A lone tryptophan sat in a loop of the binding site on this target, a reverse transcriptase from Nosematidae (possibly just one domain of it). Much of the remaining site consisted of strands and helices. Every structure and outcome here was computed, and none came from a binding measurement.

Target: MENDSAEIRVDTRIGTDIKVSHNKPDILVFDKKRKEILIVEVGRTNLDRLSIVENEKLRKYDLLANELGAIHEARTKIVPYVMTWDGVVTKYHKKYIRELEIKPFLEAYIQYIVL

Starting minibinder, 94 residues: SEAEAYDNVIANLARLAEDVERDGPSIPETLRRISEQIAKLPYLTFTARPLGGGRWDVSLVQRVKDERNLPAGLQVAILVANILKAAARVARNQ

A model of the two together, with the target as the first chain:
């Protein structure tokens, strides 16, 4: 019985019942108590590719998310945390910050160290 | 206090990230500094095991008795993931 347990895995291959080619997300968060799974992908790119990379990460892990959701009977979300080399983000970034519960001052700090 | 420990860990990991971007520490040194900082947080465990040939198997795990630590652990995980990707990128470009 696994009550009161959550797990964060970083840069770890995730096993599934059906083989999934993209099975090594940057961060996997499994909140076993709430039955929620987050796949968080961090990334850097050029300004002209920012939205493209964001969408690519969303699609890259669709199959993994679906398989894990079925296996664990959990809600799954994919959260792309992508910015440019100089810290520019998309208009959807605030939504992602809210879903990750990142405090505003910490988010500014993370953007700074990336520069 | 626990809040002070969290703040210090975040600051030191951020400094490590900057050092890595400037090609300062080696991969083993980067992993050691991550391990040193994560050891200060009771809700996280970081391990790094050499696989040979300059490759490393790393793991950051959070187990929670209280959900309130999950957001803090996730924020640290994002920072660690960024450090690891930066280290790999810098090593590849050297």
């Amino acid at each position: 019985m696994e009550n009161d347990s959550a797990e964060i895995r970083v840069d770890t291959r995730i096993g599934t019942d059906i083989k999934v080619s993209h099975n090594k997300p940057d961060i996997l968060v499994f909140d076993k108590k709430r039955k929620e799974i987050l796949i968080v992908e961090v990334g850097r790119t050029n300004l002209d590719r920012l939205s493209i990379v964001e969408n690519e990460k969303l699609r890259k892990y669709d199959l993994l998310a679906n398989e894990l959701g079925a296996i664990h009977e959990a809600r799954t979300k994919i959260v792309p945390y992508v910015m440019t080399w100089d810290g520019v983000v998309t208009k959807y970034h605030k939504k992602y910050i809210r879903e990750l519960e990142i405090k505003p001052f910490l988010e500014a700090y993370i953007q700074y160290i990336v520069l | 206090s626990e809040a002070e420990a969290y703040d210090n860990v975040i600051a030191n990991l951020a400094r490590l990230a900057e050092d890595v971007e400037r090609d300062g520490p080696s991969i083993p040194e980067t992993l050691r500094r991550i391990s040193e900082q994560i050891a200060k947080l009771p809700y996280l465990t970081f391990t790094a095991r050499p696989l040979g040939g300059g490759r490393w198997d790393v793991s950051l795990v959070q187990r929670v008795k209280d959900e309130r630590n999950l957001p803090a652990g996730l924020q640290v995980a994002i920072l660690v993931a960024n450090i690891l990707k930066a280290a790999a990128r810098v090593a590849r470009n050297q």

The binder's first helix lay against target Leu106, Tyr109 and Ile113, and its second strand ran along target Ala6, Ile8 and Val10. Its third helix covered a hydrophobic patch around target Ile27 and Val42, with binder Arg89 reaching that tryptophan, Trp85. All substitutions were in the binder, and each variant was compared with its parent, the best design up to that point.

The first variant changed Val64 to Ile and Lys85 to Met. Val64, on the second strand, touched target Ala6, while Lys85, on the third helix, formed a salt bridge with target Asp26. The binder bearing both was predicted to engage the target less tightly than the parent. No reliable pose emerged, so blaming the loss of the lysine's charge would be only a guess.

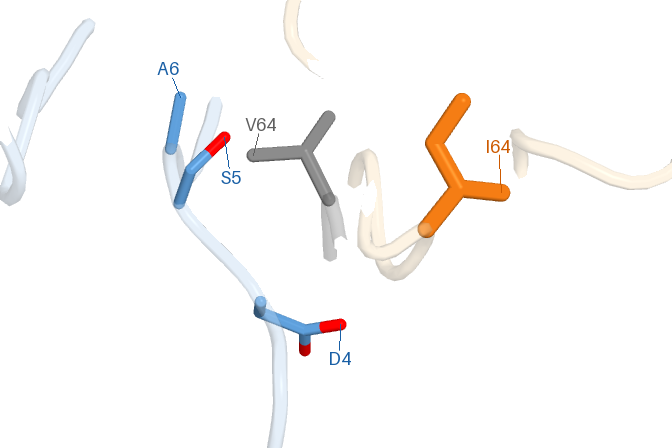
Val64 to Ile beside target Asp4, Ser5 and Ala6, with the old side chain gray, the new one orange and target residues blue. Throughout, dashed lines are the polar contacts of just the one model drawn; the text follows the consensus of the predictions, so the two can differ.

Next came Glu67 to Pro and Ala81 to Thr, in the third helix. Glu67 paired with target Lys33, and Ala81 touched target Ile27. The computed binding call was about unchanged. Proline rested against Lys33 without a charge, and threonine met target Asp26 and Val42. Either the salt bridge mattered little or the effects cancelled.

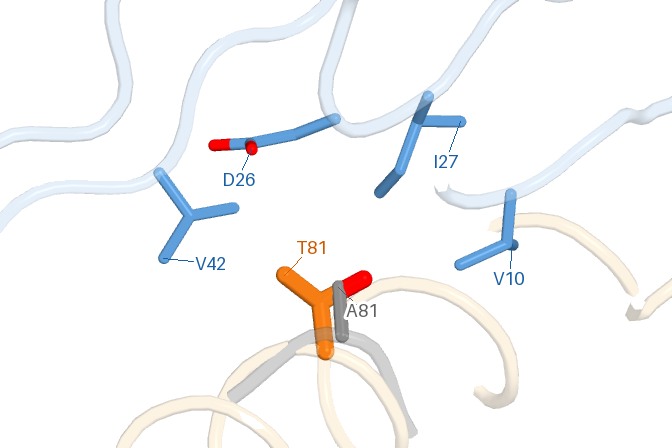
Ala81 to Thr, with target Val10, Asp26, Ile27 and Val42.

In the first helix, Ala17 to Leu came with Glu18 to His. Ala17 touched target Ile113, and Glu18 only grazed target Tyr112. For this pair, predicted binding improved. Both new side chains lay against Ile113, and binder Glu21 gained a salt bridge to target Arg44. Better coverage of the hydrophobic helix probably helped, and both substitutions were carried forward.

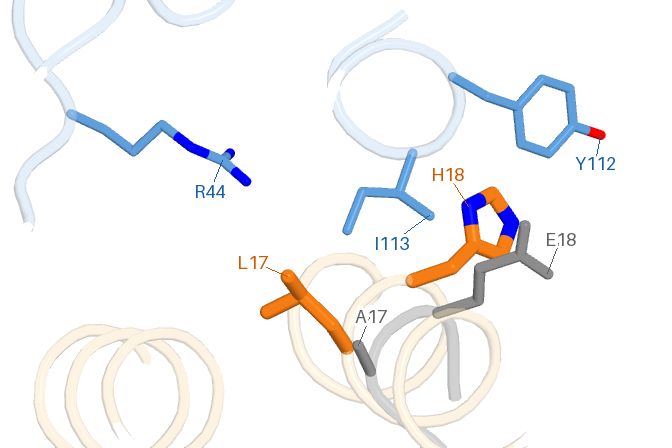
Ala17 to Leu and Glu18 to His, with target Arg44, Tyr112 and Ile113.

Glu21 to Ser and Glu67 to Asp altered the partners of target Arg44 and Lys33, respectively. This binder was expected to hold about as tightly as the parent. Serine made no lasting contact, while aspartate paired with target Arg34 but sat near the like charge of target Asp31. Neither original bridge seemed essential in this combination.

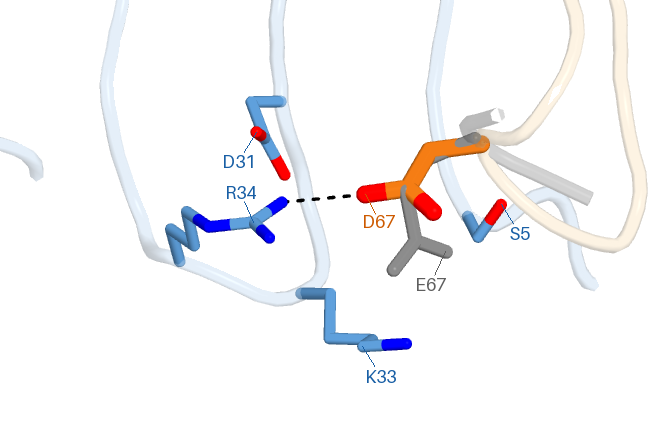
Glu67 to Asp, with target Ser5, Asp31, Lys33 and Arg34.

Another variant combined Leu17 to Arg with Ala81 to Val. Leu17 lay against target Ile113, and Ala81 against target Ile27 and Val42. The prediction was weakened binding. Arginine hydrogen-bonded to the target backbone but came close to target Arg44, and the first helix lost contact with target Leu106 and Tyr109. Valine added a contact with target Asp26. Repulsion between the arginines looked the likelier cause.

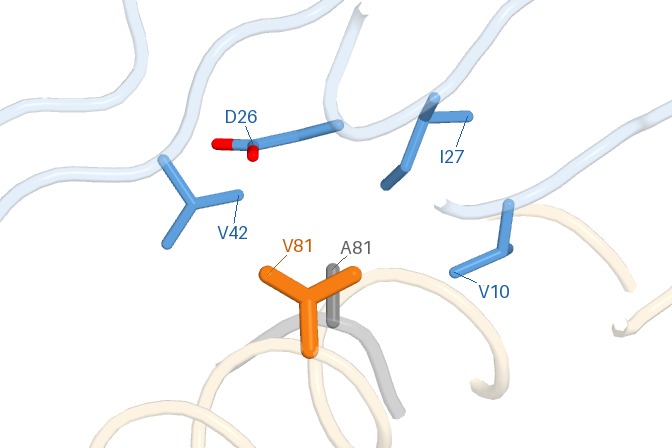
Ala81 to Val, with target Val10, Asp26, Ile27 and Val42.

Arg63 to Glu and Lys65 to Asp reversed charges on the second strand and the following loop. Arg63 formed a salt bridge with target Glu7, while Lys65 touched target Asn3 and made a backbone hydrogen bond to target Ser5. Here, modelled binding worsened. Glu63 now faced Glu7, and Asp65 made only glancing contact. The target's acidic N-terminal stretch probably disfavored so much added negative charge.

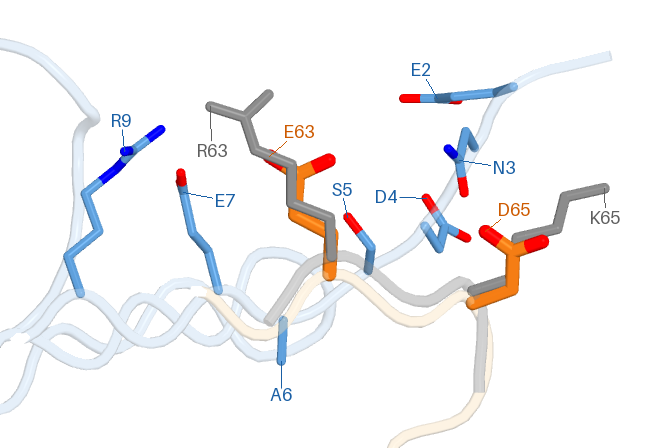
Arg63 to Glu and Lys65 to Asp, with target Asn3, Asp4, Ser5, Glu7 and Arg9.

Gly73 to Ala was tried alone, at a third-helix position that just brushed target Ile8. The resulting binder was predicted to engage more tightly than the parent. Alanine still hardly reached Ile8, so direct contact did not explain the gain. It may have steadied the helix, as alanine often does in place of glycine. The substitution was kept.

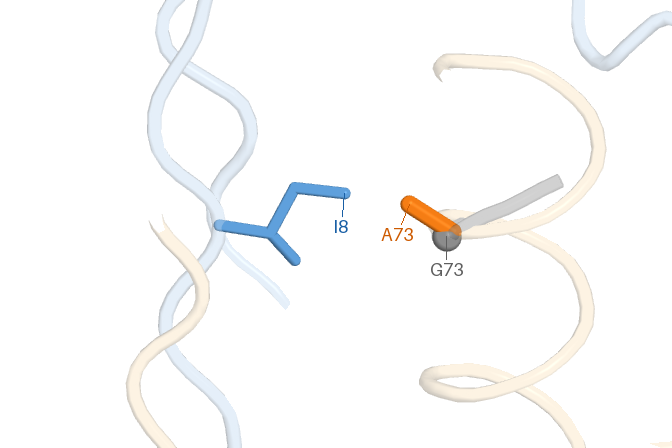
Gly73 to Ala, with target Ile8.

Leu17 to Lys and Glu21 to Gln replaced the first-helix residues that met target Ile113 and Arg44. The computed call was weaker binding than the parent's. Lysine reached target Val114 but sat near Arg44, and glutamine lost the salt bridge. As with arginine at position 17, a positive charge seemed poorly suited here, though neither was tested alone.

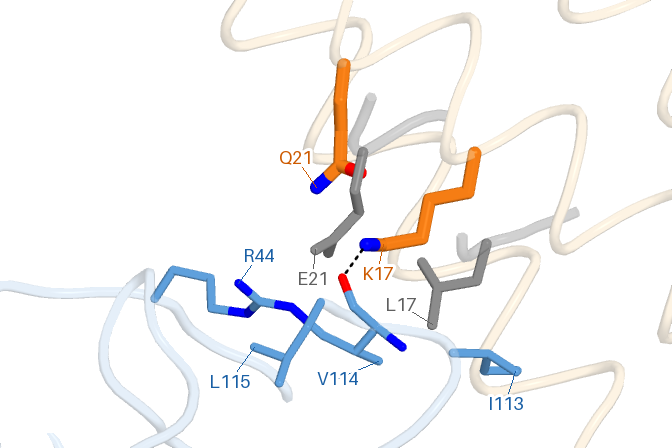
Leu17 to Lys and Glu21 to Gln, with target Arg44, Ile113, Val114 and Leu115.

Leu60 to Trp was paired with Asn82 to Gln. Leu60, on the second strand, met target Val10 through both backbone and side chain, and Asn82, on the third helix, touched target Val42. With these, predicted binding improved, and both were kept. Tryptophan preserved the Val10 contacts, while glutamine only skimmed the target. Farther away, binder Ile27, Leu51 and Arg55 picked up target Ile14, Arg13 and Asp17, respectively, suggesting that the binder had settled into a longer interface.

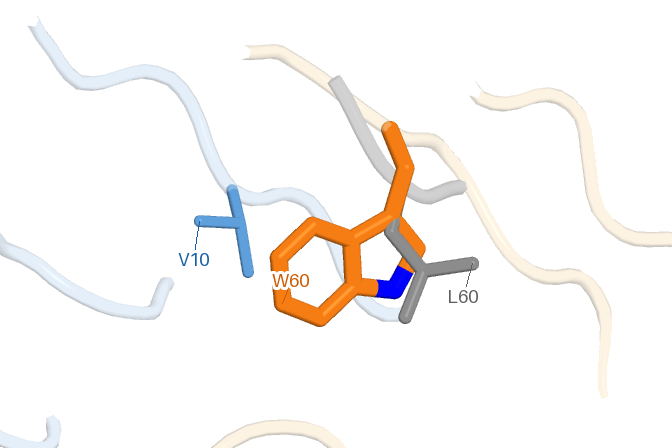
Leu60 to Trp, with target Val10.

Trp56 to Met changed a second-strand residue whose backbone hydrogen-bonded to that of target Ile14. The methionine version was modelled as binding about as tightly as the parent. It made no stable contact, and the newly gained contacts with target Arg13, Ile14 and Asp17 disappeared. Fresh packing against target Arg9 and Asp11 may have compensated.

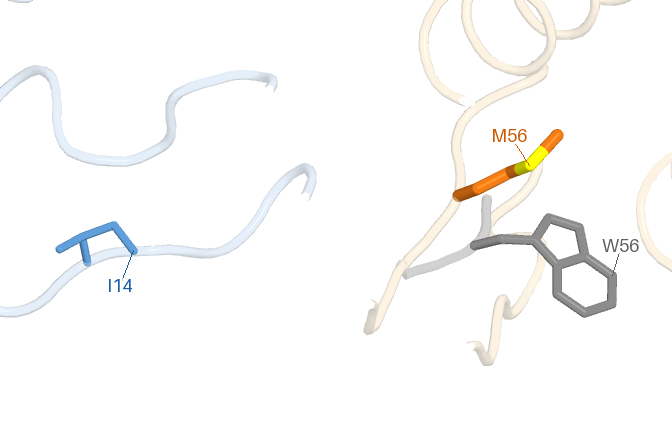
Trp56 to Met, with target Ile14.

Asp7 to Glu and Gln62 to Tyr followed. Asp7, in the first helix, lightly touched target Lys103 and Leu106, and Gln62 shared a backbone hydrogen bond with target Ile8. The prediction came out weaker than for the parent. Tyrosine kept that bond and added packing against Ile8, but binder His18 lost target Ile113 and binder Ala14 shifted from target Tyr109 to Ile110. The larger side chains may have nudged the binder out of position.

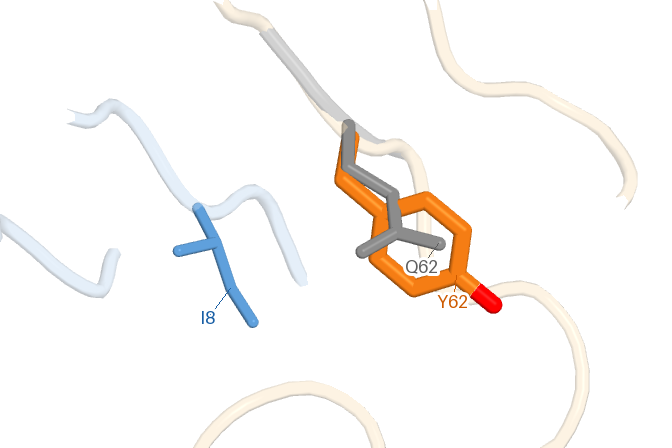
Gln62 to Tyr, with target Ile8.

Trp56 to Met returned alongside Lys65 to Thr. Trp56 paired with the backbone of target Ile14, and Lys65 now formed a salt bridge with target Asp4. For this combination, computed binding held about level. Methionine again lost its contact, and threonine touched target Asn3. Since Trp56 to Met alone had been neutral, the lysine's bridge appeared dispensable.

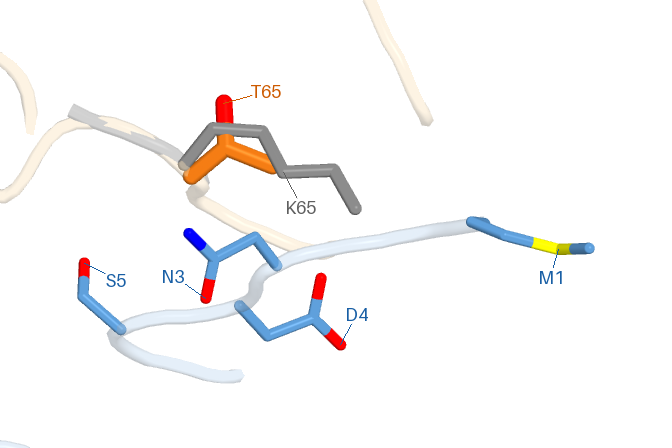
Lys65 to Thr, with target Met1, Asn3, Asp4 and Ser5.

Lys65 to Asp was then combined with Ala81 to Val. In the parent, Lys65 paired with target Asp4 and Ala81 touched target Val42. The binder bearing both was predicted to grip more tightly, and it became the parent. Asp65 made a backbone hydrogen bond to target Ser5, Val81 contacted target Asp26, Ile27 and Val42, and binder Gly54 gained a backbone bond to target Thr16. Valine plausibly filled spare room over the hydrophobic patch. Both substitutions had appeared in losing variants, which suggested that their earlier partners were at fault, although the parent had also changed.

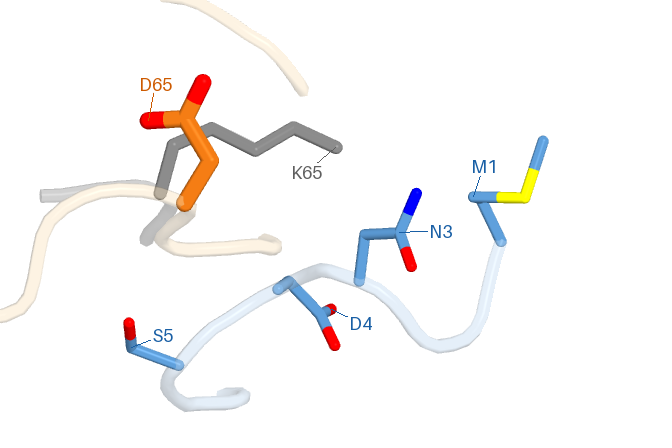
Lys65 to Asp, with target Met1, Asn3, Asp4 and Ser5.

Gly54 to His and Pro71 to Tyr changed the loop residue bonded to target Thr16 and a third-helix residue resting on target Glu101. The computed call was greatly weakened binding. Neither new residue held a contact, and binder Trp56 lost its backbone bond to target Ile14. Glycine and proline both have unusual backbone preferences, and either could have been shaping the fit.

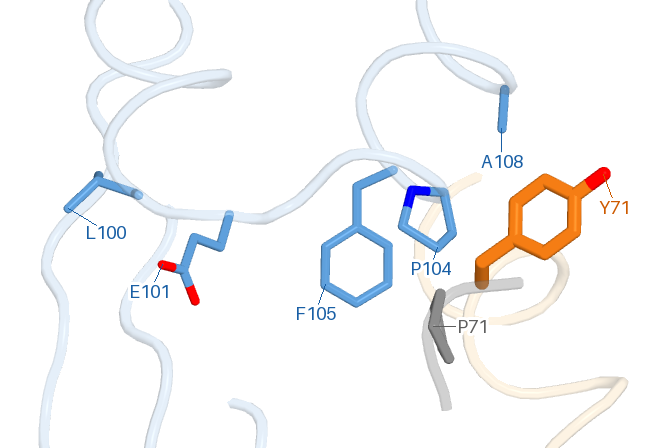
Pro71 to Tyr, with target Leu100, Glu101, Pro104 and Phe105.

Glu21 to Tyr came with Arg92 to Leu. Glu21 bridged to target Arg44, while Arg92, near the binder's C-terminus, hydrogen-bonded to the backbone of target Gly15 and touched target Thr16. In this case predicted binding worsened. Tyrosine hydrogen-bonded to Arg44 and reached target Trp85, while leucine kept only Thr16. The added packing apparently did not repay the lost salt bridge and backbone contacts.

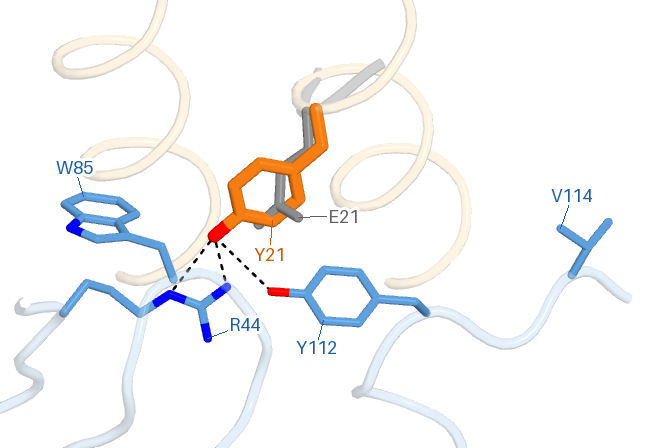
Glu21 to Tyr, with target Arg44, Trp85, Tyr112 and Val114.

Val58 to Ser and Gln75 to Glu involved a strand residue paired with the backbone of target Thr12 and a third-helix residue touching target Ile102. This binder was expected to engage less tightly than the parent. Serine traded the backbone pairing for a hydrogen bond to target Asp11, and glutamate added contacts with target Lys103. Serine favors strands less than valine does, so the strand may have loosened.

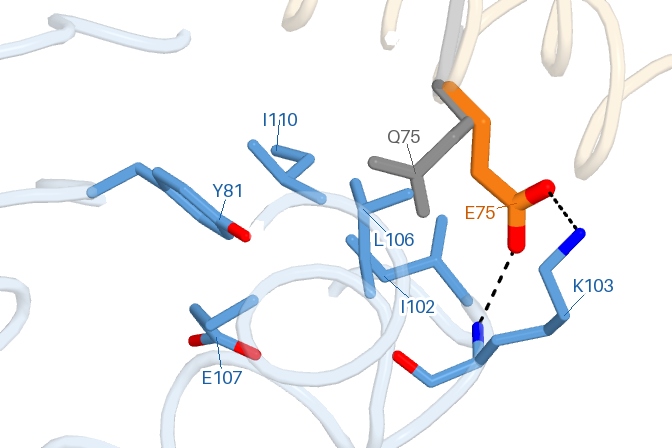
Gln75 to Glu, with target Tyr81, Ile102, Lys103 and Leu106.

Arg63 to Lys changed a strand residue that by then formed a salt bridge with target Asp4. The modelled binding call was essentially unchanged. Lysine still lay against Asp4, without the bridge, so that particular pairing probably contributed little.

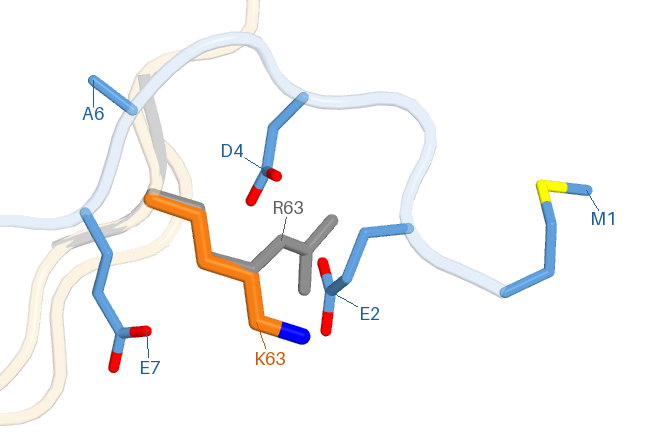
Arg63 to Lys, with target Glu2, Asp4 and Glu7.

Ala73 to Thr was tried with Arg92 to Ser. Ala73 scarcely reached target Ile8, and Arg92 held target Gly15 and Thr16. With this pair, predicted binding worsened sharply. Threonine pressed against Ile8, serine made no lasting contact, and binder Leu51, Gly54 and Arg55 lost their target partners. Both variants lacking Arg92 shed contacts in this region, suggesting an anchoring role, though threonine may also have strained the helix.

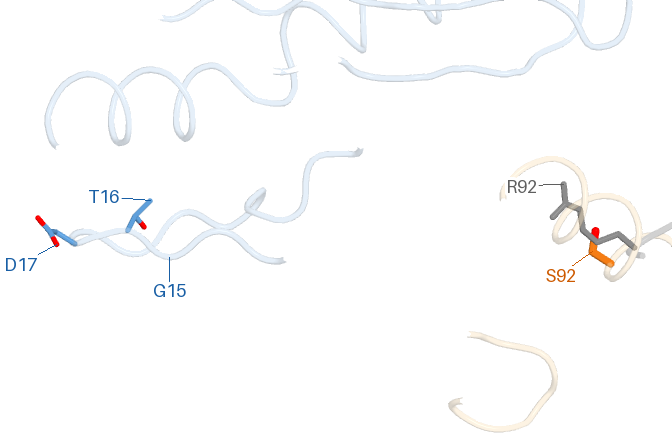
Arg92 to Ser, with target Gly15, Thr16 and Asp17.

The best design overall was the variant that added Lys65 to Asp and Ala81 to Val, on top of Ala17 to Leu, Glu18 to His, Gly73 to Ala, Leu60 to Trp and Asn82 to Gln. It was predicted to bind far better than the start, with a confidently modelled interface.

Final sequence: SEAEAYDNVIANLARLLHDVERDGPSIPETLRRISEQIAKLPYLTFTARPLGGGRWDVSWVQRVDDERNLPAALQVAILVVQILKAAARVARNQ

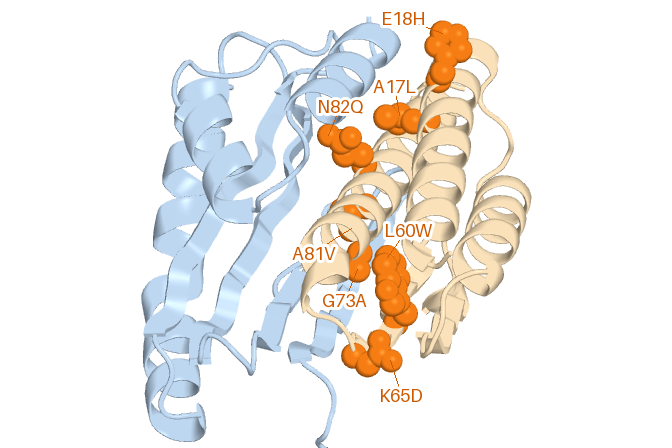
The final complex, with the target pale blue, the binder pale orange and side chains that differ from the start as orange spheres.

For this target, the predictions favored a binder whose residues 54 to 64 paired backbone to backbone along target Thr16 to Ser5, with glycine at 54 and strand-friendly side chains such as Val58 and Trp60. They favored a hydrophobic third-helix face, with Leu70, Leu74, Ile78 and Val81 against the target and a small helix former at 73. On the first helix, they preferred Leu17 with His18 beside target Ile113 and Val114. Around that core, binder Glu21 and Lys85 paired with target Arg44 and Asp26, and binder Arg92 held the backbone of target Gly15.

Individual salt bridges from binder positions 63, 65 and 67 looked negotiable. The things to avoid, all inferred from paired substitutions, were a positive charge at 17, acids at both 63 and 65, serine at 58, bulky replacements for Gly54 and Pro71, tyrosine at 62, and the loss of Lys85 or Arg92.